Client: The antibody covers a surface of strands, loops and helices, mixing acidic and aromatic side chains, on a DUF2093 domain-containing protein from Hyphomicrobiaceae.

The target sequence is: MSTADTLLGLKTEARVKYLDSDFQVMAPGDFVRCAVTAKPIAISDLKYWSVDLQEPYLNAEVSARRYKELQEQK

The starting Fv is: VH: QVQLVQSGAEVKKPGASVKVSCKASGYNFTERAIHWVRQAPGQGLEWIGKIQIQIDVQHFNQKFEDRATLTVDRSTSTVYMELSSLRSEDTAVYYCAKRDKGGFAYWGQGTTVTVSS VL: DIQMTQSPSSLSASVGDRVTITCRTSGNIINKLAWYQQKPGKAPKLLIYNANKLQDAVPSRFSGSGSGTDYTLTISSLQPEDFATYYCQHTFSLPPTFGGGTKVEIK

Here is the predicted structure of the unmutated complex.
């Protein structure tokens, strides 16, 4: 249990399948973890993800940073 | 066969609320989100929001966050979109839609909401 | 939010013409783009998803192309039934915003 989990009140991590303009909850929960920052994202705040990588992102800036990093690693 | 059937036309006065229904059939209702889109007369398409039915979580276009609510009745496979504090610019056709592959492949027939004094 | 700029806003063409419609985005959407056709009084119909994938039962005269921030819908030989308004939409993030539309009128 992390400090971030404590701030969210011992909530359950969801398992999510990411889709274009949508996502499917595979196992119910209250949050997912940003693939870049490891910070929790409440499902109600989730707006950015990669379908190809199946990764959620904290916000637009993190999503753009991840994309740029992946292009530079080619 | 996926089908989305919406409630009938509504006429409202400014300041009122409207609640539009979308009954889904032909797929596992709780496993997919239902999206809402509107179109004012002679205008383009505007995404309102979606509801993630399994966990009852809503996402909205920021423009509508203060006035829109999405709810679900799982026993009838029906989603409801409620818009409050109506204004004349809310006059539009309201659609529910469901994603398939990379786009909204399934649409309801539309519900005309007219807001006039 | 990602802004979608669609052009032209309207065009007139003859049956048999090649028609192109463009959609520009304010940020890279990595081919997460859909195209819709809408006729008066009807719900939109999905034509193209993921920039260049043809939806089932859509005629092959419709095609999509582009990448990054610039995308194009092409109708290779315009037919009378193609008189409609066309919309792009990104499917990259929430909100999945739409372009302003392009009305295609038959001469």
């Amino acid at each position: 249990m992390s400090t971030a989990d404590t701030l969210l009140g011992l909530k359950t991590e969801a398992r999510v399948k990411y889709l274009d303009s949508d996502f499917q909850v595979m196992a119910p929960g209250d949050f997912v973890r940003c693939a870049v920052t490891a910070k929790p994202i409440a499902i109600s705040d989730l707006k950015y993800w990669s379908v190809d990588l199946q990764e959620p992102y904290l916000n637009a800036e993190v999503s753009a940073r991840r994309y740029k990093e992946l292009q530079e690693q080619k | 066969q996926v089908q989305l059937v919406q409630s009938g036309a509504e006429v409202k006065k400014p300041g009122a609320s409207v609640k539009v229904s979308c009954k889904a059939s032909g797929y596992n209702f709780t496993e997919r989100a239902i999206h809402w889109v509107r179109q004012a007369p002679g205008q383009g398409l505007e995404w309102i929001g979606k509801i993630q039915i399994q966990i009852d979580v809503q996402h909205f276009n920021q423009k509508f966050e203060d006035r829109a609510t999405l709810t679900v009745d799982r026993s009838t496979s029906t989603v409801y979109m409620e818009l409050s504090s109506l204004r004349s610019e809310d006059t539009a056709v309201y659609y529910c839609a469901k994603r398939d592959k990379g786009g909204f492949a399934y649409w309801g027939q539309g519900t005309t909401v007219t807001v006039s004094s | 939010d990602i802004q979608m700029t669609q052009s032209p806003s309207s065009l007139s063409a003859s049956v048999g013409d090649r028609v192109t419609i463009t959609c520009r985005t304010s940020g890279n959407i990595i081919n997460k783009l859909a195209w819709y056709q809408q006729k008066p009084g009807k719900a939109p119909k999905l034509l193209i998803y993921n920039a260049n994938k043809l939806q089932d039962a859509v005629p092959s005269r419709f095609s999509g192309s582009g990448s990054g921030t610039d995308y194009t819908l092409t109708i290779s030989s315009l037919q009378p039934e193609d008189f409609a308004t066309y919309y792009c939409q990104h499917t990259f993030s929430l909100p999945p915003t739409f372009g302003g539309g392009t009305k295609v009128e038959i001469k």

Consultant: Every structure and binding outcome here is computed by a predictive model, and none is measured. Numbering runs sequentially along each chain, without an antibody scheme. I label antibody residues heavy-chain or light-chain, and unlabelled ones belong to the target. Each design is made from the running best, initially your starting Fv, and compared with it.

Client: What about heavy-chain R99K with light-chain T91K?

Consultant: The arginine lies against L19 and D22, while the threonine touches D20 and S21 and bonds backbone to backbone with S21. Predicted affinity is far lower. The model cannot place this antibody reliably, so contacts don't reveal which swap is responsible.

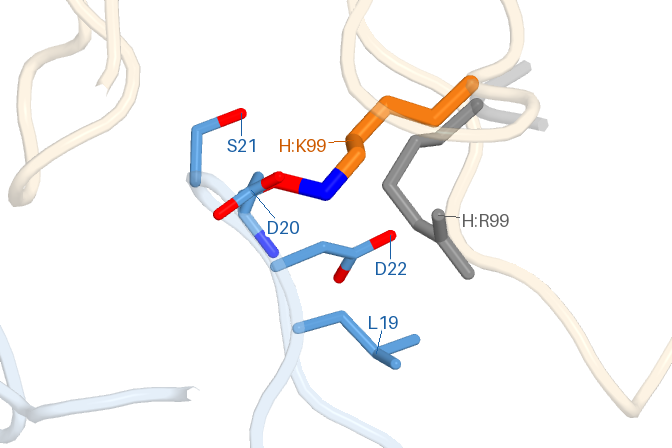
Heavy-chain R99K is shown near target L19, D20, S21 and D22, with the old side chain gray, the new one orange and target residues blue. Here and below, any dashes link polar atoms that lie close in one sampled model; the text goes by what most predictions agree on, which may be fewer bonds.

Client: And heavy-chain E31L with heavy-chain Q52Y?

Consultant: The glutamate only grazes Q24. The glutamine rests on F23 and hydrogen-bonds to its backbone. This design is expected to be a much weaker binder, with no dependable binding arrangement. Tyrosine may be too bulky beside F23, though the swaps aren't separated.

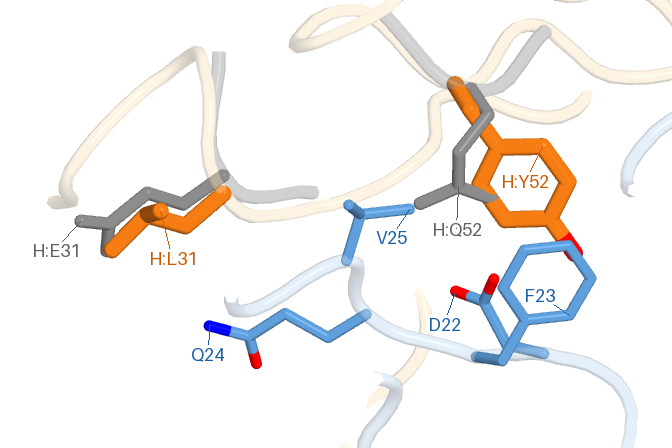
Heavy-chain Q52Y and E31L appear beside target D22, F23, Q24 and V25.

Client: How does heavy-chain H59A fare with heavy-chain F104Y?

Consultant: The histidine contacts F23 and S44 and hydrogen-bonds to the backbone of I43 and L46, whereas the phenylalanine hardly reaches S21. By the model, the pair is far less likely to bind. Its placement is uncertain, but alanine cannot make histidine's side-chain bonds, which may contribute.

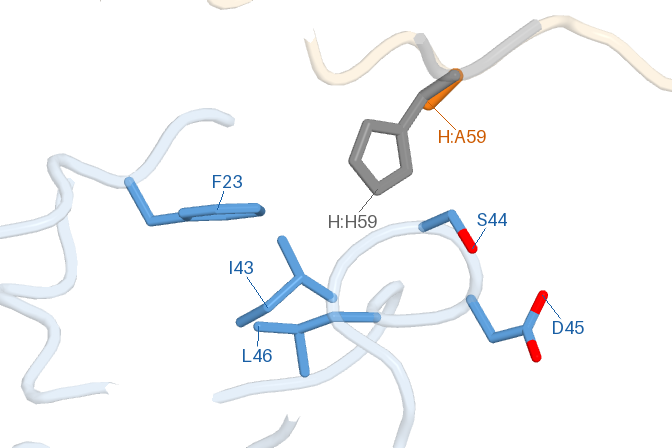
Heavy-chain H59A is drawn with target F23, I43, S44 and L46.

Client: Suppose we combine heavy-chain H59W and light-chain T91Y.

Consultant: These replace that same backbone-binding histidine and the threonine beside D20 and S21. Predicted affinity falls sharply, and no convincing complex emerges. Both swaps add bulk at close contacts, so crowding at either is plausible.

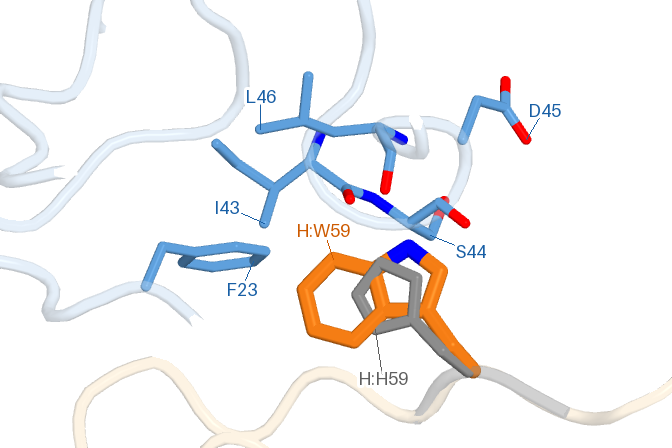
Heavy-chain H59W is laid onto the earlier design's pose, near target F23, I43, S44 and L46.

Client: What does light-chain K32N do alone?

Consultant: This CDR-L1 lysine forms salt bridges with D20 and D52. With asparagine, the antibody is expected to be a far weaker binder. The model settles on no trustworthy pose. A short, neutral side chain probably cannot stand in for a long, positive one between these aspartates.

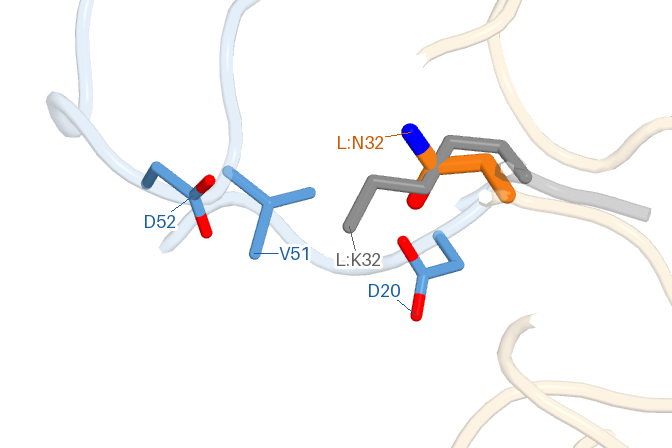
Light-chain K32N is shown with target D20, V51 and D52.

Client: And light-chain S93V?

Consultant: The serine, in CDR-L3, sits against Y48. The swap makes binding much less likely, by the model. There are no reliable new contacts to inspect, but valine's branched side chain may need more room than this spot offers.

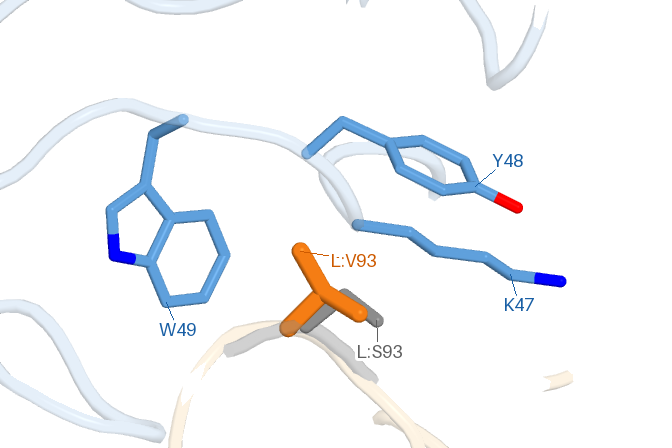
Light-chain S93V appears beside target K47, Y48 and W49.

Client: What comes of heavy-chain G102W plus light-chain L94Y?

Consultant: The glycine skims D20. The leucine nestles against K47 and W49, its backbone bonded to that of K47. Predicted affinity is much lower, and the binding geometry is unresolved. Either new aromatic ring might obstruct the fit.

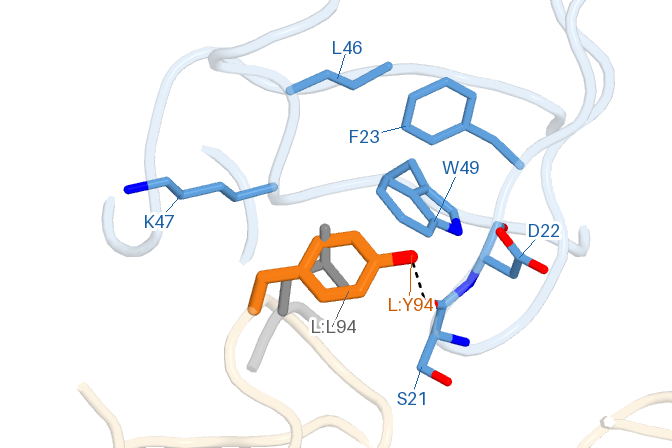
Light-chain L94Y is drawn among target S21, F23, K47 and W49.

Client: How about heavy-chain G102A with light-chain P96G?

Consultant: That is the glycine near D20 again, plus a proline resting on S21. The design is expected to be a weaker binder, though the drop is less severe than the earlier ones. Its pose is doubtful too. Losing proline could loosen CDR-L3, or alanine could crowd CDR-H3.

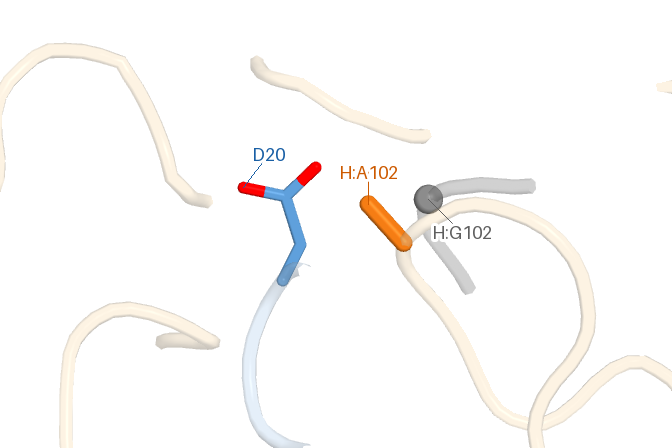
Heavy-chain G102A is shown next to target D20.

Client: What happens with light-chain S93A?

Consultant: The starting Fv is still the running best, so this replaces the serine against Y48. Predicted affinity is higher, and the design becomes the running best. Alanine keeps the Y48 contact, and neighbouring light-chain F92 now meets that tyrosine too. Taken with the valine result, this suggests that a nonpolar side chain suits the spot provided it stays small.

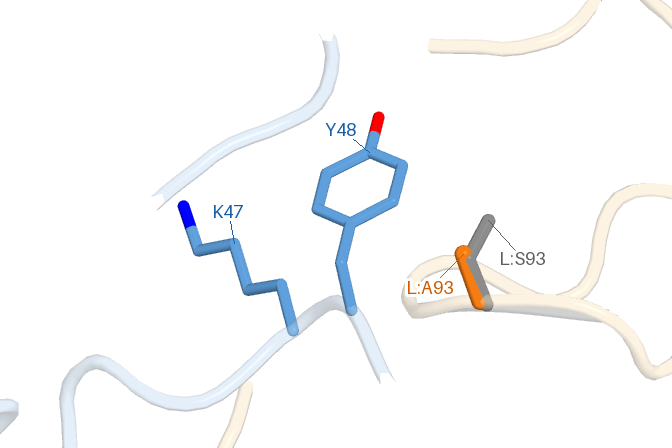
Light-chain S93A appears with target K47 and Y48.

Client: With that carried forward, what about heavy-chain A33E?

Consultant: This CDR-H1 alanine sits just at the edge of D22. The design is far less likely to bind, by the model, which finds no credible placement. A larger, negative side chain beside an aspartate probably brings repulsion, crowding or both.

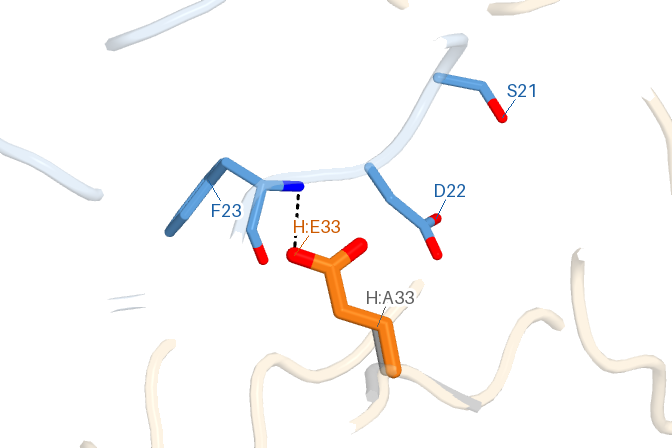
Heavy-chain A33E is drawn near target S21, D22 and F23.

Client: And heavy-chain Q52T together with light-chain N28H?

Consultant: The glutamine touches F23 and bonds to its backbone, and the asparagine leans on Y67. This is expected to be a stronger binder, so both swaps join the running best. Threonine gives up the hydrogen bond but stays against F23. The new histidine keeps the Y67 contact and adds a hydrogen bond to it, while heavy-chain H59 gains one to the S44 backbone. Those bonds may explain the gain, but neither swap can be credited alone.

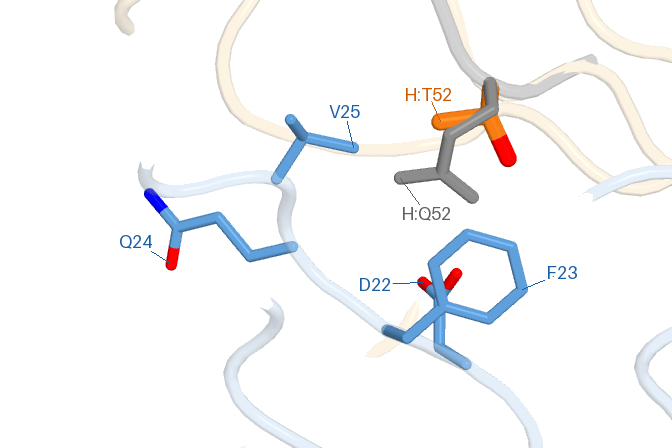
Heavy-chain Q52T is shown beside target D22, F23, Q24 and V25.

Client: What do heavy-chain R99G and light-chain I30V give?

Consultant: In the running best, the arginine touches L19 and forms a salt bridge with D22, and the isoleucine contacts Y67. By the model, the design is more likely to bind, and it becomes the running best. Valine still meets Y67, while glycine makes no lasting contact. Heavy-chain R32 now lies against L19 and D22 and drops its hydrogen bond to Q24, which gains a backbone-mediated one with heavy-chain E31. Light-chain T91 loses its packing against S21. Removing one arginine may let another settle in, although the valine's share is unknown.

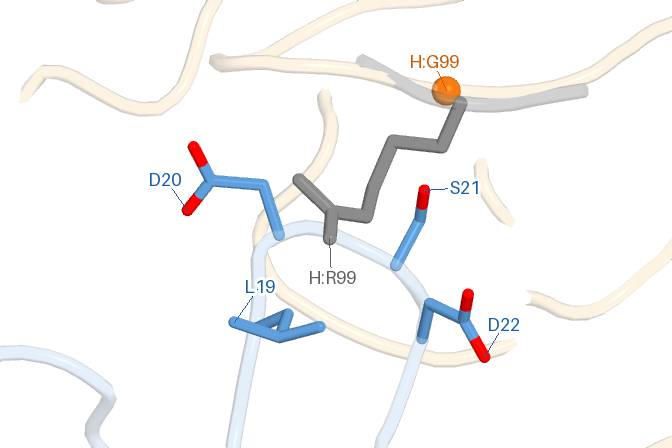
Heavy-chain R99G appears with target L19, D20, S21 and D22.

Client: What about heavy-chain R32N?

Consultant: That arginine spans L19, D22 and Q24, with a salt bridge to D22. Predicted affinity is lower with asparagine. It merely brushes D22 and Q24, though light-chain T91 regains its packing against S21. The site seems to need arginine's reach and charge.

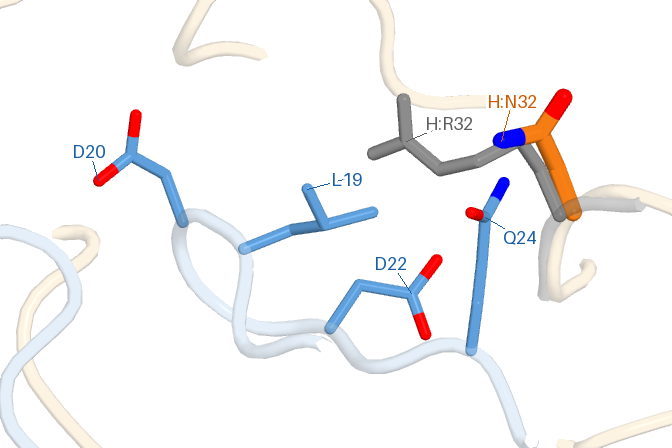
Heavy-chain R32N is drawn with target L19, D20, D22 and Q24.

Client: How do light-chain K32R and light-chain L94I compare?

Consultant: The lysine bridges D20 and D52, and the leucine here touches S21, K47 and W49. Predicted affinity is about the same, so the running best stands. Arginine keeps the salt bridges and reaches V51. Isoleucine retains K47, W49 and the backbone bond, but leaves S21. Elsewhere, light-chain T91 gains a hydrogen bond to D20, and heavy-chain R32 loses its packing against D22. Preserving charge and hydrophobic character seems sufficient, though opposing effects could cancel.

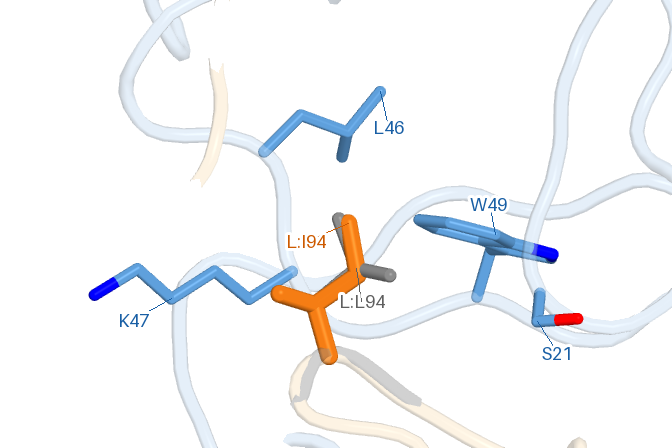
Light-chain L94I is shown among target S21, L46, K47 and W49.

Client: And heavy-chain G102D with heavy-chain F104Y?

Consultant: The glycine only skirts D20, as the phenylalanine does S21. A weaker binder is expected. The new aspartate puts negative charge close to D20, and tyrosine finds no consistent contact. Heavy-chain R32 loses its packing and salt bridge with D22 and bonds to Q24 instead, while heavy-chain E31 loses its Q24 bond. Repulsion is a plausible cause, but the tyrosine may contribute.

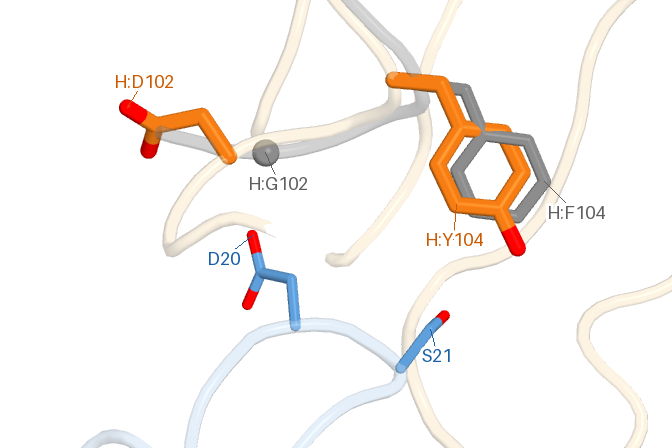
Heavy-chain G102D and F104Y appear near target D20 and S21.

Client: What about heavy-chain T52E with light-chain L94S?

Consultant: The threonine rests on F23, and the leucine on S21, K47 and W49. Binding is less likely, by the model. Glutamate touches F23 and bonds to its backbone, but brings like charge against D22. Serine holds K47 and the backbone bond while losing S21 and W49. Nearby contacts shift: heavy-chain R32 trades packing against D22 and Q24 for a bond to the D20 backbone, heavy-chain A33 trades its D22 bond for packing, and heavy-chain H35 bonds to D22. Repulsion, lost hydrophobic contact or both could be responsible.

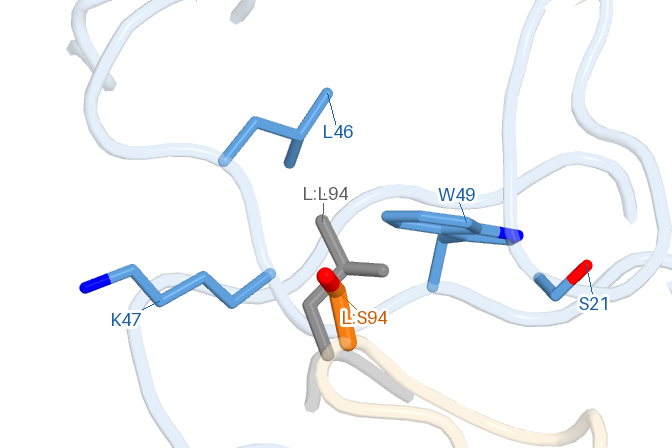
Light-chain L94S is drawn beside target S21, L46, K47 and W49.

Client: Which design is best overall?

Consultant: The one carrying heavy-chain Q52T and R99G with light-chain N28H, I30V and S93A. It is expected to be a much stronger binder than the start, and its interface is predicted with confidence.

Its sequence is: VH: QVQLVQSGAEVKKPGASVKVSCKASGYNFTERAIHWVRQAPGQGLEWIGKITIQIDVQHFNQKFEDRATLTVDRSTSTVYMELSSLRSEDTAVYYCAKGDKGGFAYWGQGTTVTVSS VL: DIQMTQSPSSLSASVGDRVTITCRTSGHIVNKLAWYQQKPGKAPKLLIYNANKLQDAVPSRFSGSGSGTDYTLTISSLQPEDFATYYCQHTFALPPTFGGGTKVEIK

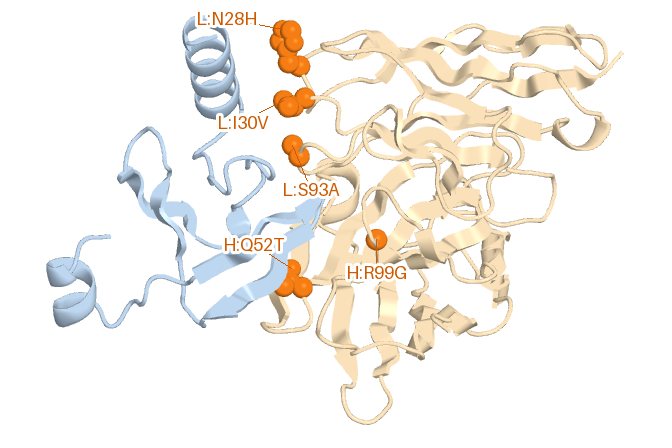
The whole final complex shows the target in pale blue and the binder in pale orange, with side chains that differ from the start as orange spheres.

Client: So what does this target want from a binder?

Consultant: The predictions favor long, positive side chains facing its aspartates: heavy-chain R32 and K50 at D22, and lysine or perhaps arginine at light-chain 32 for D20 and D52. Around the aromatics, they favor a small alanine at light-chain 93 against Y48, and leucine or isoleucine at light-chain 94 against K47 and W49. The best design also sets light-chain H28 and V30 against Y67, compact heavy-chain T52 against F23, and glycine at heavy-chain 99, though these all come from paired swaps. Heavy-chain H59 bonds to the backbone of I43, S44 and L46, and heavy-chain I55 and V57, which no design varies, cover I43.

The predictions argue against shortening and neutralizing position 32 on either chain, and against acids near D20 and D22, most clearly at heavy-chain 33 and possibly at heavy-chain 52 and 102. They also discourage extra bulk at close contacts. Every design introducing tyrosine or tryptophan has lower predicted affinity, albeit always alongside another swap, and at light-chain 93 even valine appears too large.